The surface covered by this nanobody ran along an exposed strand and across the neighbouring helices of its target, a RelE/ParE family toxin from a Flavobacteriaceae type II toxin-antitoxin system. Every structure and every effect on binding that we will discuss was computed, not measured.

The target sequence: MGFKVLMLREAVVELHVAECYFASKNLSREFLNDFARQLQFLKTTPYSFQVRYRGIRTLNFEQFNYSIHYKVDEEEVVIYRILNQRQNF

The starting nanobody: QVQLVESGGGLVQPGGSLRLSCVDSRSKISGYLWNWYRQAPGKERELVAALIFDIIEYYADSVKGRFTISRDNAKNTVYLQMRDLKPEDTAVYYCNLRLGPGGESGPWGQGTQVTVSS

Predicted structure:
């Protein structure tokens, strides 16, 4: 049993844009593997990361300068944004 | 040549249900991003649902709460369960695999027609 993970359209677009950027550097596989590792935390222990603003939690990538911005609502995790850590949210 | 094959379409009345299937003829489905698209006559193909790493579900606003994407790894099949169908869901539905380890979108298949009319 775990949390259902959903993604807003903006986050899907942001993931795709980041993947394309890293594909030009031959790093898309590594980027997506990092994302996949973070997804396991979201599916199993989404409350483990602190709320930063307006109920939004953030979870950093391990090897890339990106963060997943998400909320937990009942047994669902909703990913709102996937942003470079230097960006304002 | 390897090709995804869609099936399960048909004619239904408004409020009805259908389950679409997508099978990879290579017998090994490996990939990161499974998608269902649809295309109505005279319109552009639009993304309807996606399953990312078998974990993340995405749905277009027009189908959220009515459609469900899922995968059966044992059968190498991805499904789109459609409930509470509406006339505006009428389209040819296509599945697509992106961002796989062997790394590309395949060609579009012929799709499966869904027609919702009273």
């Amino acid at each position: 049993m775990g949390f259902k993970v959903l993604m807003l359209r903006e986050a899907v677009v942001e993931l795709h844009v980041a993947e394309c950027y890293f594909a030009s550097k031959n790093l898309s596989r590594e980027f997506l593997n990092d994302f996949a590792r973070q997804l396991q935390f979201l599916k199993t222990t989404p409350y483990s990361f602190q709320v930063r603003y307006r109920g939004i939690r953030t979870l950093n990538f391990e090897q890339f300068n990106y963060s997943i911005h998400y909320k937990v609502d009942e047994e669902e995790v909703v990913i709102y944004r996937i942003l470079n850590q230097r960006q304002n949210f | 040549q390897v090709q995804l094959v869609e099936s399960g379409g048909g004619l239904v009345q408004p409020g009805g249900s259908l389950r679409l299937s997508c099978v990879d003829s290579r017998s090994k489905i490996s990939g990161y991003l499974w998608n269902w698209y649809r295309q109505a006559p005279g319109k552009e193909r639009e993304l309807v649902a996606a399953l990312i790493f078998d974990i993340i579900e995405y749905y277009a606003d027009s189908v959220k709460g009515r459609f469900t994407i899922s995968r059966d790894n044992a059968k190498n099949t991805v499904y789109l369960q459609m409930r509470d169908l509406k006339p505006e869901d009428t389209a040819v539905y296509y599945c697509n695999l992106r961002l796989g380890p062997g790394g590309e979108s395949g060609p579009w298949g012929q799709g499966t027609q869904v027609t919702v009319s009273s």

Numbering is sequential along each chain rather than by an antibody scheme. At the start, the nanobody's CDR2 loop laid Phe53, Ile55 and Ile56 on a hydrophobic patch around target Leu39, while Glu57 paired backbones with target Val5. CDR3 reached target His16 and Glu19.

## Variant 1: positions 29 and 56

With p.Ile29Ser + p.Ile56Ala, predicted target engagement improved greatly over the starting design. Position 29, in CDR1, had no lasting contact either way. Ile56 had pressed against target Val5, Leu6, Met7, Phe35 and Leu39, whereas alanine kept only Met7 and Leu39. Nearby, Ile55, Tyr58 and Tyr59 gained target Gln40, Leu8 and Leu6 respectively, while Leu99 left target Glu19 and Leu32.

A smaller residue may have let CDR2 settle against the strand, although neither mutation was tested alone. Both were carried forward in what became the current lead.

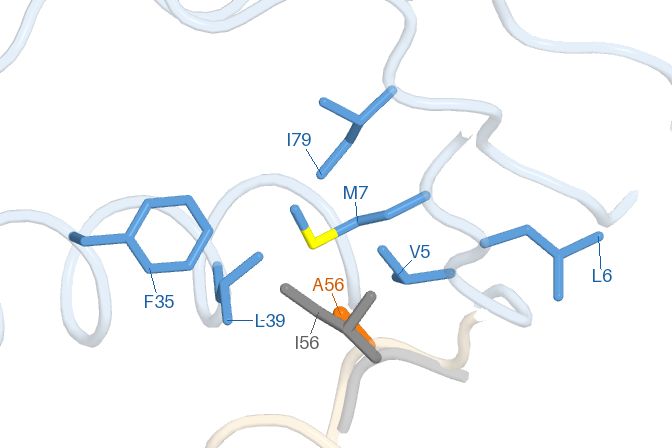
The p.Ile56Ala site, with the old side chain gray, the new one orange, and target residues including Val5, Met7, Phe35 and Leu39 blue. Each close-up shows one of several predicted models, with close polar atoms joined by dashes; the text counts only contacts that most of the models share.

## Variant 2: position 100

The modelled grip of p.Gly100Asn neither tightened nor loosened. This CDR3 glycine had only grazed target Glu19, and the added amide found no steady partner.

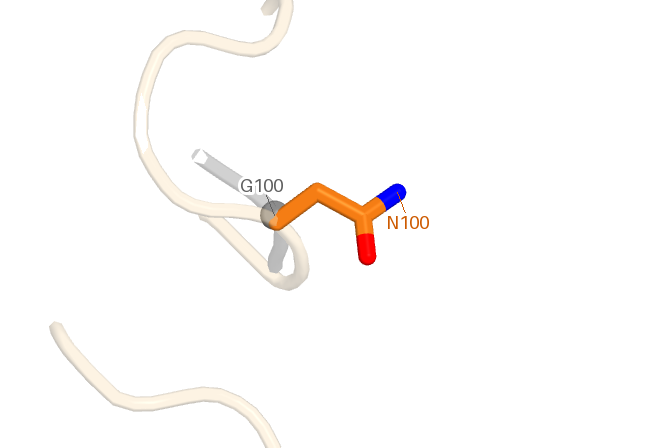
The p.Gly100Asn site, with no target residue near enough to draw.

## Variant 3: positions 32 and 58

For p.Tyr32Ile + p.Tyr58Asp, there was reason to expect weaker binding than the current lead's. Tyr32 had hydrogen-bonded to target Glu19 and packed there and on Leu32; isoleucine merely brushed Leu32. Asp58 formed a salt bridge with target Arg9 and kept Val12, but lost Leu8. The new charge pair apparently did not make up for removing both rings, though we cannot apportion the loss.

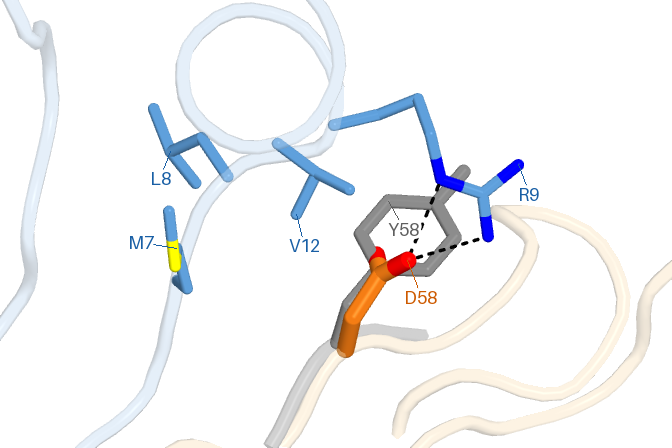
The p.Tyr58Asp site beside target Met7, Leu8, Arg9 and Val12.

## Variant 4: position 55

The mutation p.Ile55Met matched the current lead in predicted binding. Methionine exchanged target Val5 for Ala36 and retained Leu39, Gln40 and Lys43, while binder Ala56 picked up Val5. Either hydrophobic side chain seemed to suit the patch, and isoleucine stayed.

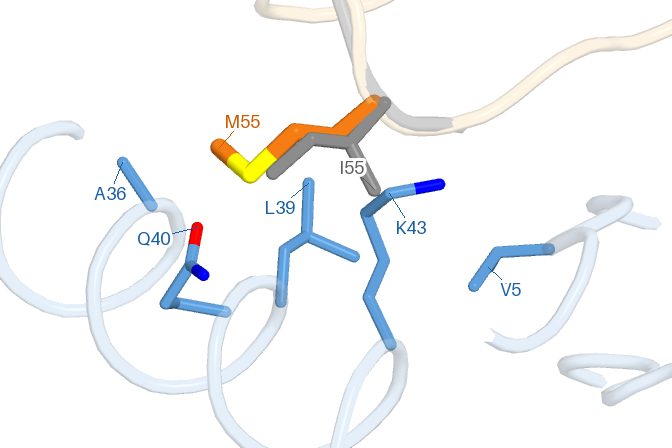
The p.Ile55Met site among target Val5, Ala36, Leu39, Gln40 and Lys43.

## Variant 5: positions 32 and 101

With p.Tyr32Val + p.Pro101Tyr, computed engagement was comparable to the current lead's. Valine gave up the hydrogen bond to target Glu19 and most contact with Leu32. Where Pro101 had rested on target Ser28, tyrosine packed against and hydrogen-bonded to target Arg29. Gain and loss may have cancelled, and neither mutation was kept.

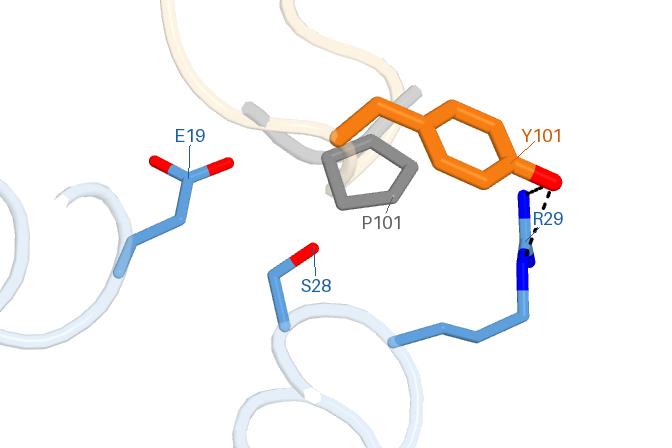
The p.Pro101Tyr site near target Glu19, Ser28 and Arg29.

## Variant 6: positions 58 and 100

The predicted grip of p.Tyr58Ser + p.Gly100Asp was essentially unchanged. Ser58 traded the ring's packing on target Leu8, Arg9 and Val12 for contact with Met7, including a hydrogen bond to its backbone. Asp100 formed a salt bridge with target Arg29. These polar contacts perhaps compensated for the ring, but the current lead stood.

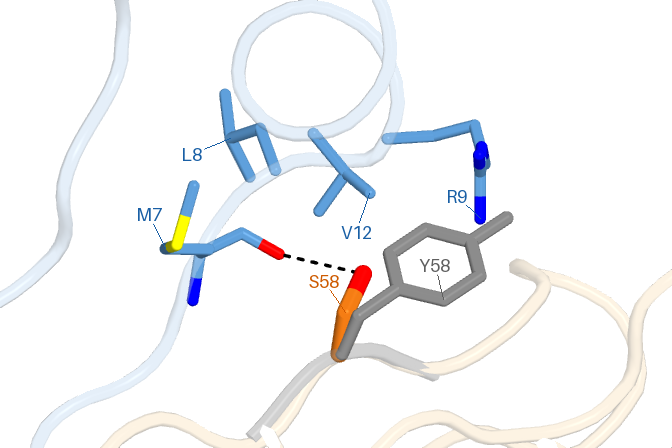
The p.Tyr58Ser site beside target Met7, Leu8, Arg9 and Val12.

## Variant 7: position 53

With p.Phe53Asn, binding was expected to be neither stronger nor weaker. Phenylalanine had covered target Leu32, Phe35, Ala36 and Leu39. Asparagine kept the last two and hydrogen-bonded to the Leu32 backbone, suggesting that this helix did not require an aromatic partner.

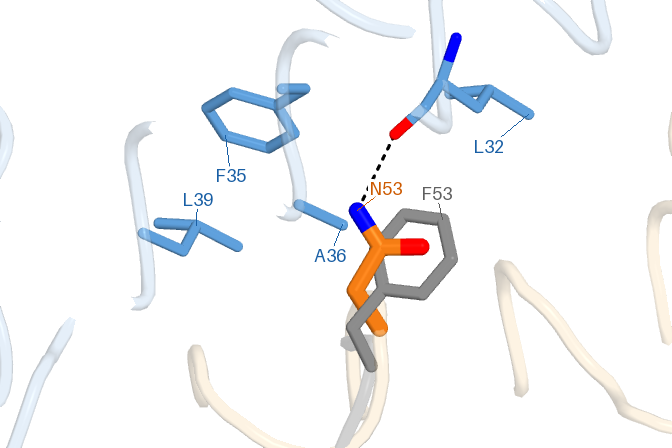
The p.Phe53Asn site facing target Leu32, Phe35, Ala36 and Leu39.

## Variant 8: positions 53 and 101

The pair p.Phe53Leu + p.Pro101Gly outperformed the current lead in predicted binding. Leucine released target Leu32 but held Phe35, Ala36 and Leu39. Gly101 replaced proline's packing on target Ser28 with a backbone hydrogen bond to target Glu19, and binder Arg98 gained packing on target His16.

Unlike proline, glycine has a backbone NH to offer a carboxylate, which may have helped, but its effect was not isolated. Both mutations entered the current lead.

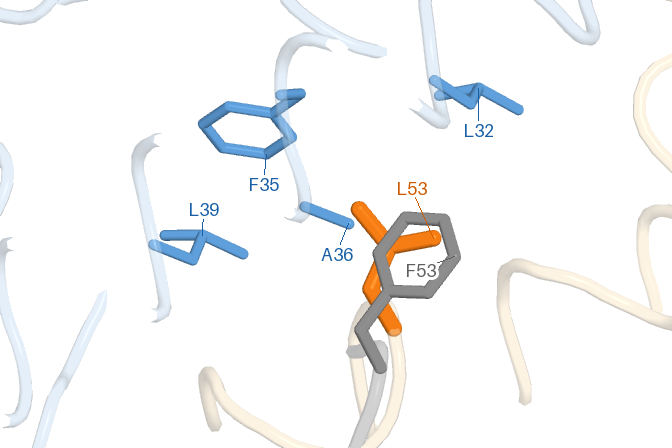
The p.Phe53Leu site facing target Leu32, Phe35, Ala36 and Leu39.

## Variant 9: positions 31 and 98

After p.Gly31Ala + p.Arg98Leu, modelled engagement remained comparable. Position 31 had no stable partner before or after. Leu98 still lay against target His16 but lost arginine's salt bridge to target Glu19, so that bridge appeared dispensable. Neither mutation was retained.

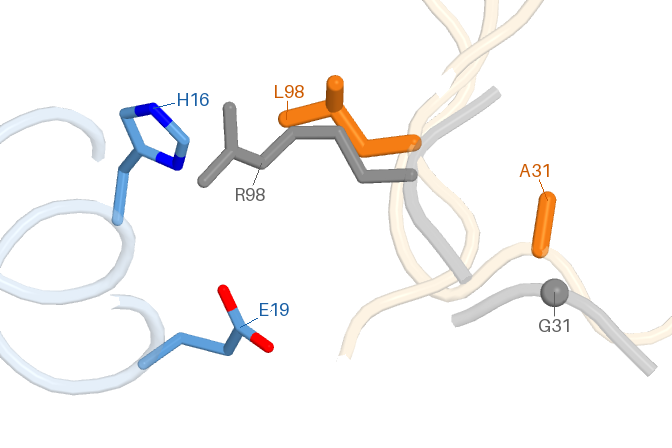
A view of p.Gly31Ala + p.Arg98Leu with target His16 and Glu19.

## Variant 10: position 100

The computed grip of p.Gly100Phe was no tighter or looser than the current lead's. Glycine's backbone had by now been hydrogen-bonding to target Ser28; phenylalanine instead leaned on target Arg29 and Leu32. It looked like an even trade, and glycine stayed.

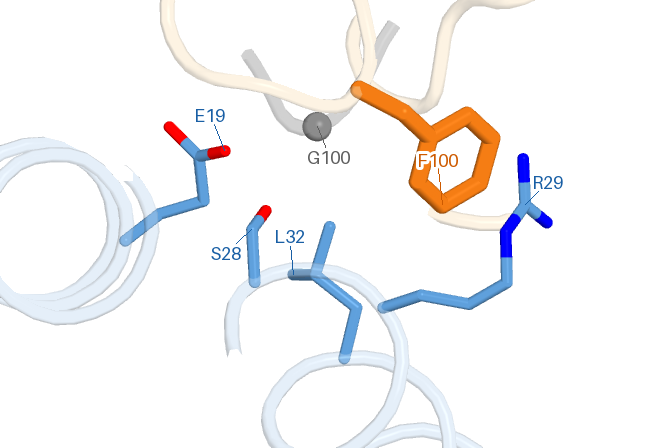
The p.Gly100Phe site near target Glu19, Ser28, Arg29 and Leu32.

## Variant 11: position 35

For p.Asn35Tyr, there was reason to expect much the same binding. Asparagine had scarcely reached target His16, and the larger tyrosine made no persistent contact, so the added ring seemed to offer the interface little.

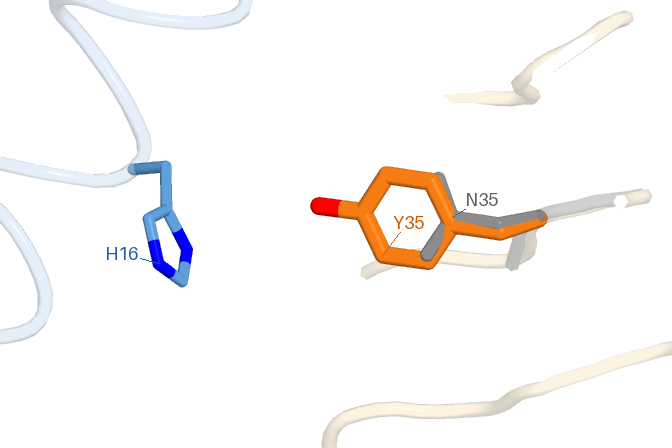
The p.Asn35Tyr site with target His16.

## Variant 12: position 33

The mutation p.Leu33Gln surpassed the current lead in predicted binding and was carried forward. Leucine had skimmed target Leu15 and His16, and glutamine only skimmed Val12, so its own contacts did not explain the gain. Elsewhere, binder Tyr32 gained packing on target Glu19, and Gly101 a backbone hydrogen bond to target Ser28, while Ile52 and Ala56 lost target Phe35 and Val5 respectively. The benefit may have come indirectly, through how the loops sat.

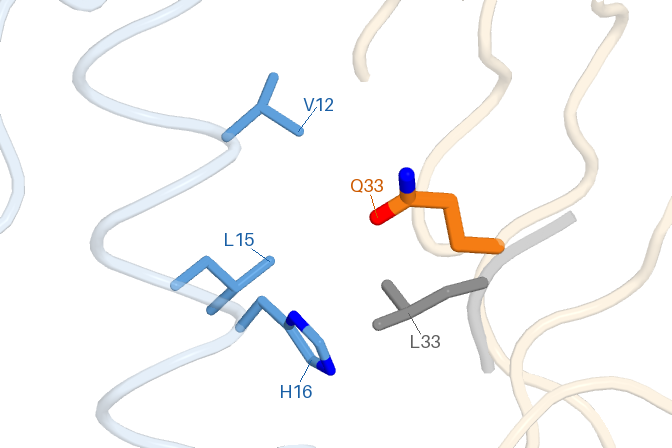
The p.Leu33Gln site near target Val12, Leu15 and His16.

## Variant 13: positions 57 and 59

With p.Glu57Ser + p.Tyr59Leu, predicted engagement stayed level with the current lead's. Ser57 preserved the backbone hydrogen bonds to target Val5 and Met7, plausibly because strand pairing needs no glutamate side chain. Leu59 lost tyrosine's contact with target Leu6. The pair was not kept.

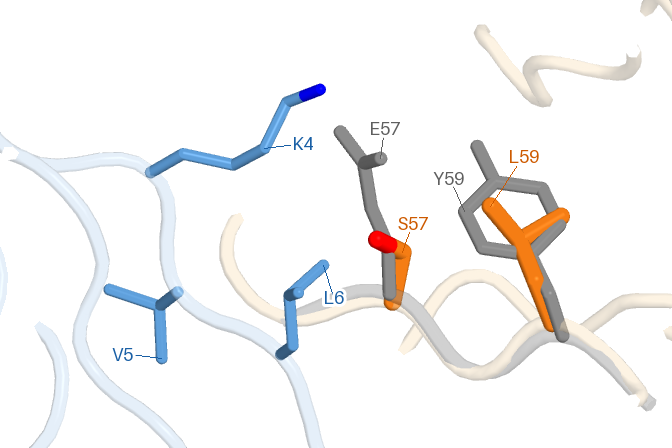
A view of p.Glu57Ser + p.Tyr59Leu along target Lys4, Val5 and Leu6.

## Variant 14: position 53

The modelled grip of p.Leu53Ile held steady. Both isomers touched target Phe35, Ala36 and Leu39, so the patch seemed indifferent to where the side chain branched. Leucine remained.

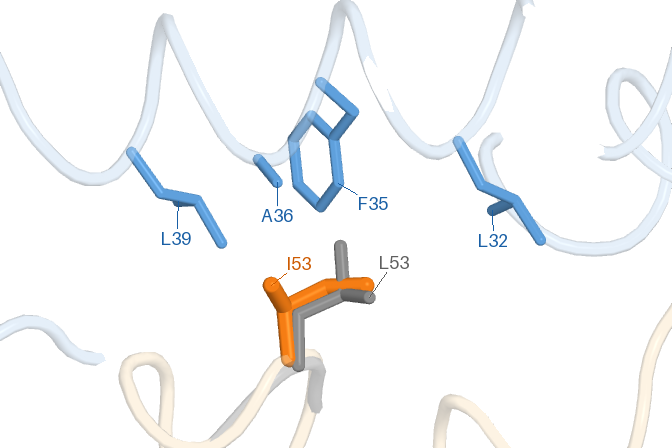
The p.Leu53Ile site facing target Leu32, Phe35, Ala36 and Leu39.

## Variant 15: positions 100 and 101

The pair p.Gly100Phe + p.Gly101Ser was expected neither to strengthen nor to weaken binding. Phe100 turned glancing contacts into packing on target Arg29 and Leu32 and a backbone hydrogen bond to Ser28. Ser101, however, lost glycine's backbone bonds to target Glu19 and Ser28. These changes may have offset each other, and both glycines stayed.

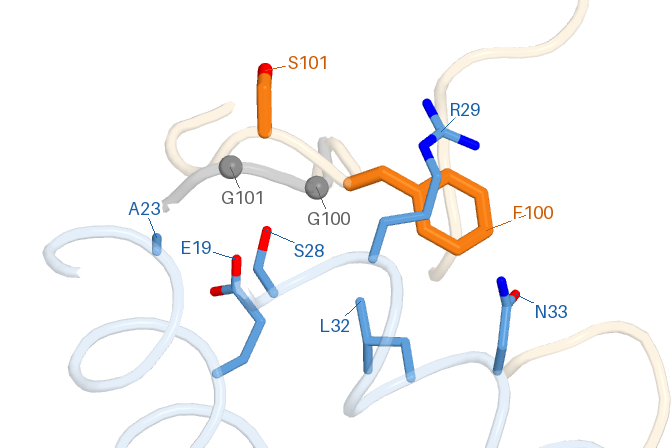
A view of p.Gly100Phe + p.Gly101Ser with target residues including Glu19, Ser28, Arg29 and Leu32.

## Variant 16: positions 55 and 56

The pair p.Ile55Met + p.Ala56Met underperformed the current lead in predicted binding. Met55 kept target Leu39 and swapped Val5 for Ala36 and Lys43. Met56 added target Val5 and Phe35 to the Met7 and Leu39 that alanine had touched. Because p.Ile55Met alone had been neutral in an earlier lead, bulk at 56 was the likelier cause. Touching more of the target did not necessarily mean fitting it better.

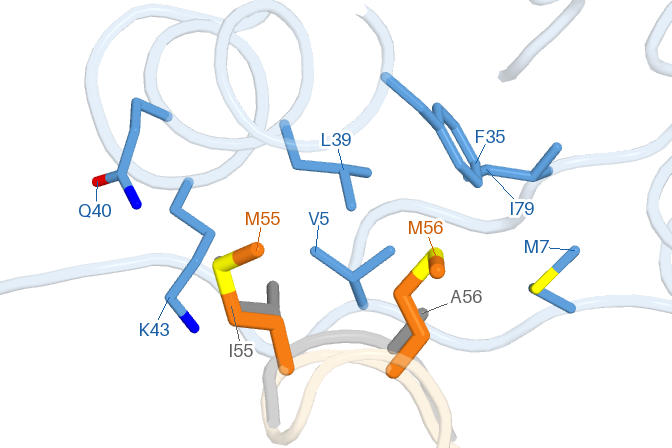
A view of p.Ile55Met + p.Ala56Met with target residues including Val5, Met7, Phe35, Leu39 and Lys43.

## What the predictions favored

The best design overall was variant 12, carrying p.Ile29Ser + p.Leu33Gln + p.Phe53Leu + p.Ile56Ala + p.Pro101Gly. It was predicted to bind far better than the start, with a confidently modelled interface.

Its sequence: QVQLVESGGGLVQPGGSLRLSCVDSRSKSSGYQWNWYRQAPGKERELVAALILDIAEYYADSVKGRFTISRDNAKNTVYLQMRDLKPEDTAVYYCNLRLGGGGESGPWGQGTQVTVSS

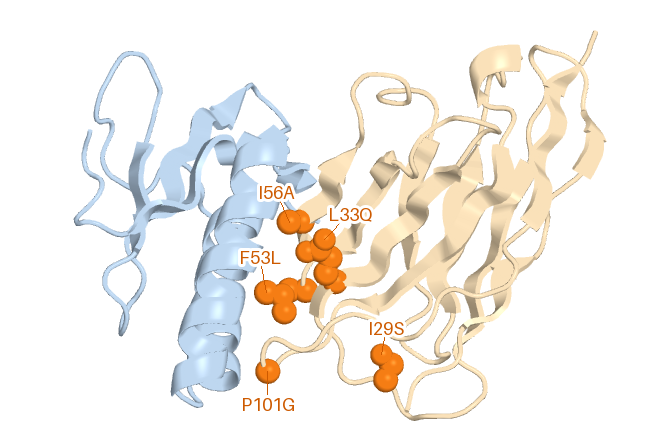
The whole final complex, with the target pale blue, the binder pale orange and side chains that differ from the start as orange spheres.

So what did this target want? The predictions favored a binder anchored by CDR2, with the backbone at 57 paired to the target strand and Tyr58 lying over target Leu8, Arg9 and Val12. Around target Leu39, they favored a small residue at binder position 56, alongside aliphatic side chains at 53 and 55, where the exact choice mattered less.

On the helices, the favored arrangement had Tyr32 against target Glu19 and Leu32, a side chain at 98 able to pack on target His16, and glycines at 101 and 102 offering their backbones to target Glu19. Glutamine was preferred to leucine at binder position 33, despite little direct contact.

Larger side chains at 100 brought no net gain. The changes to avoid, each inferred from paired mutations, were adding bulk at 56 and giving up the tyrosines at 32 and 58 together.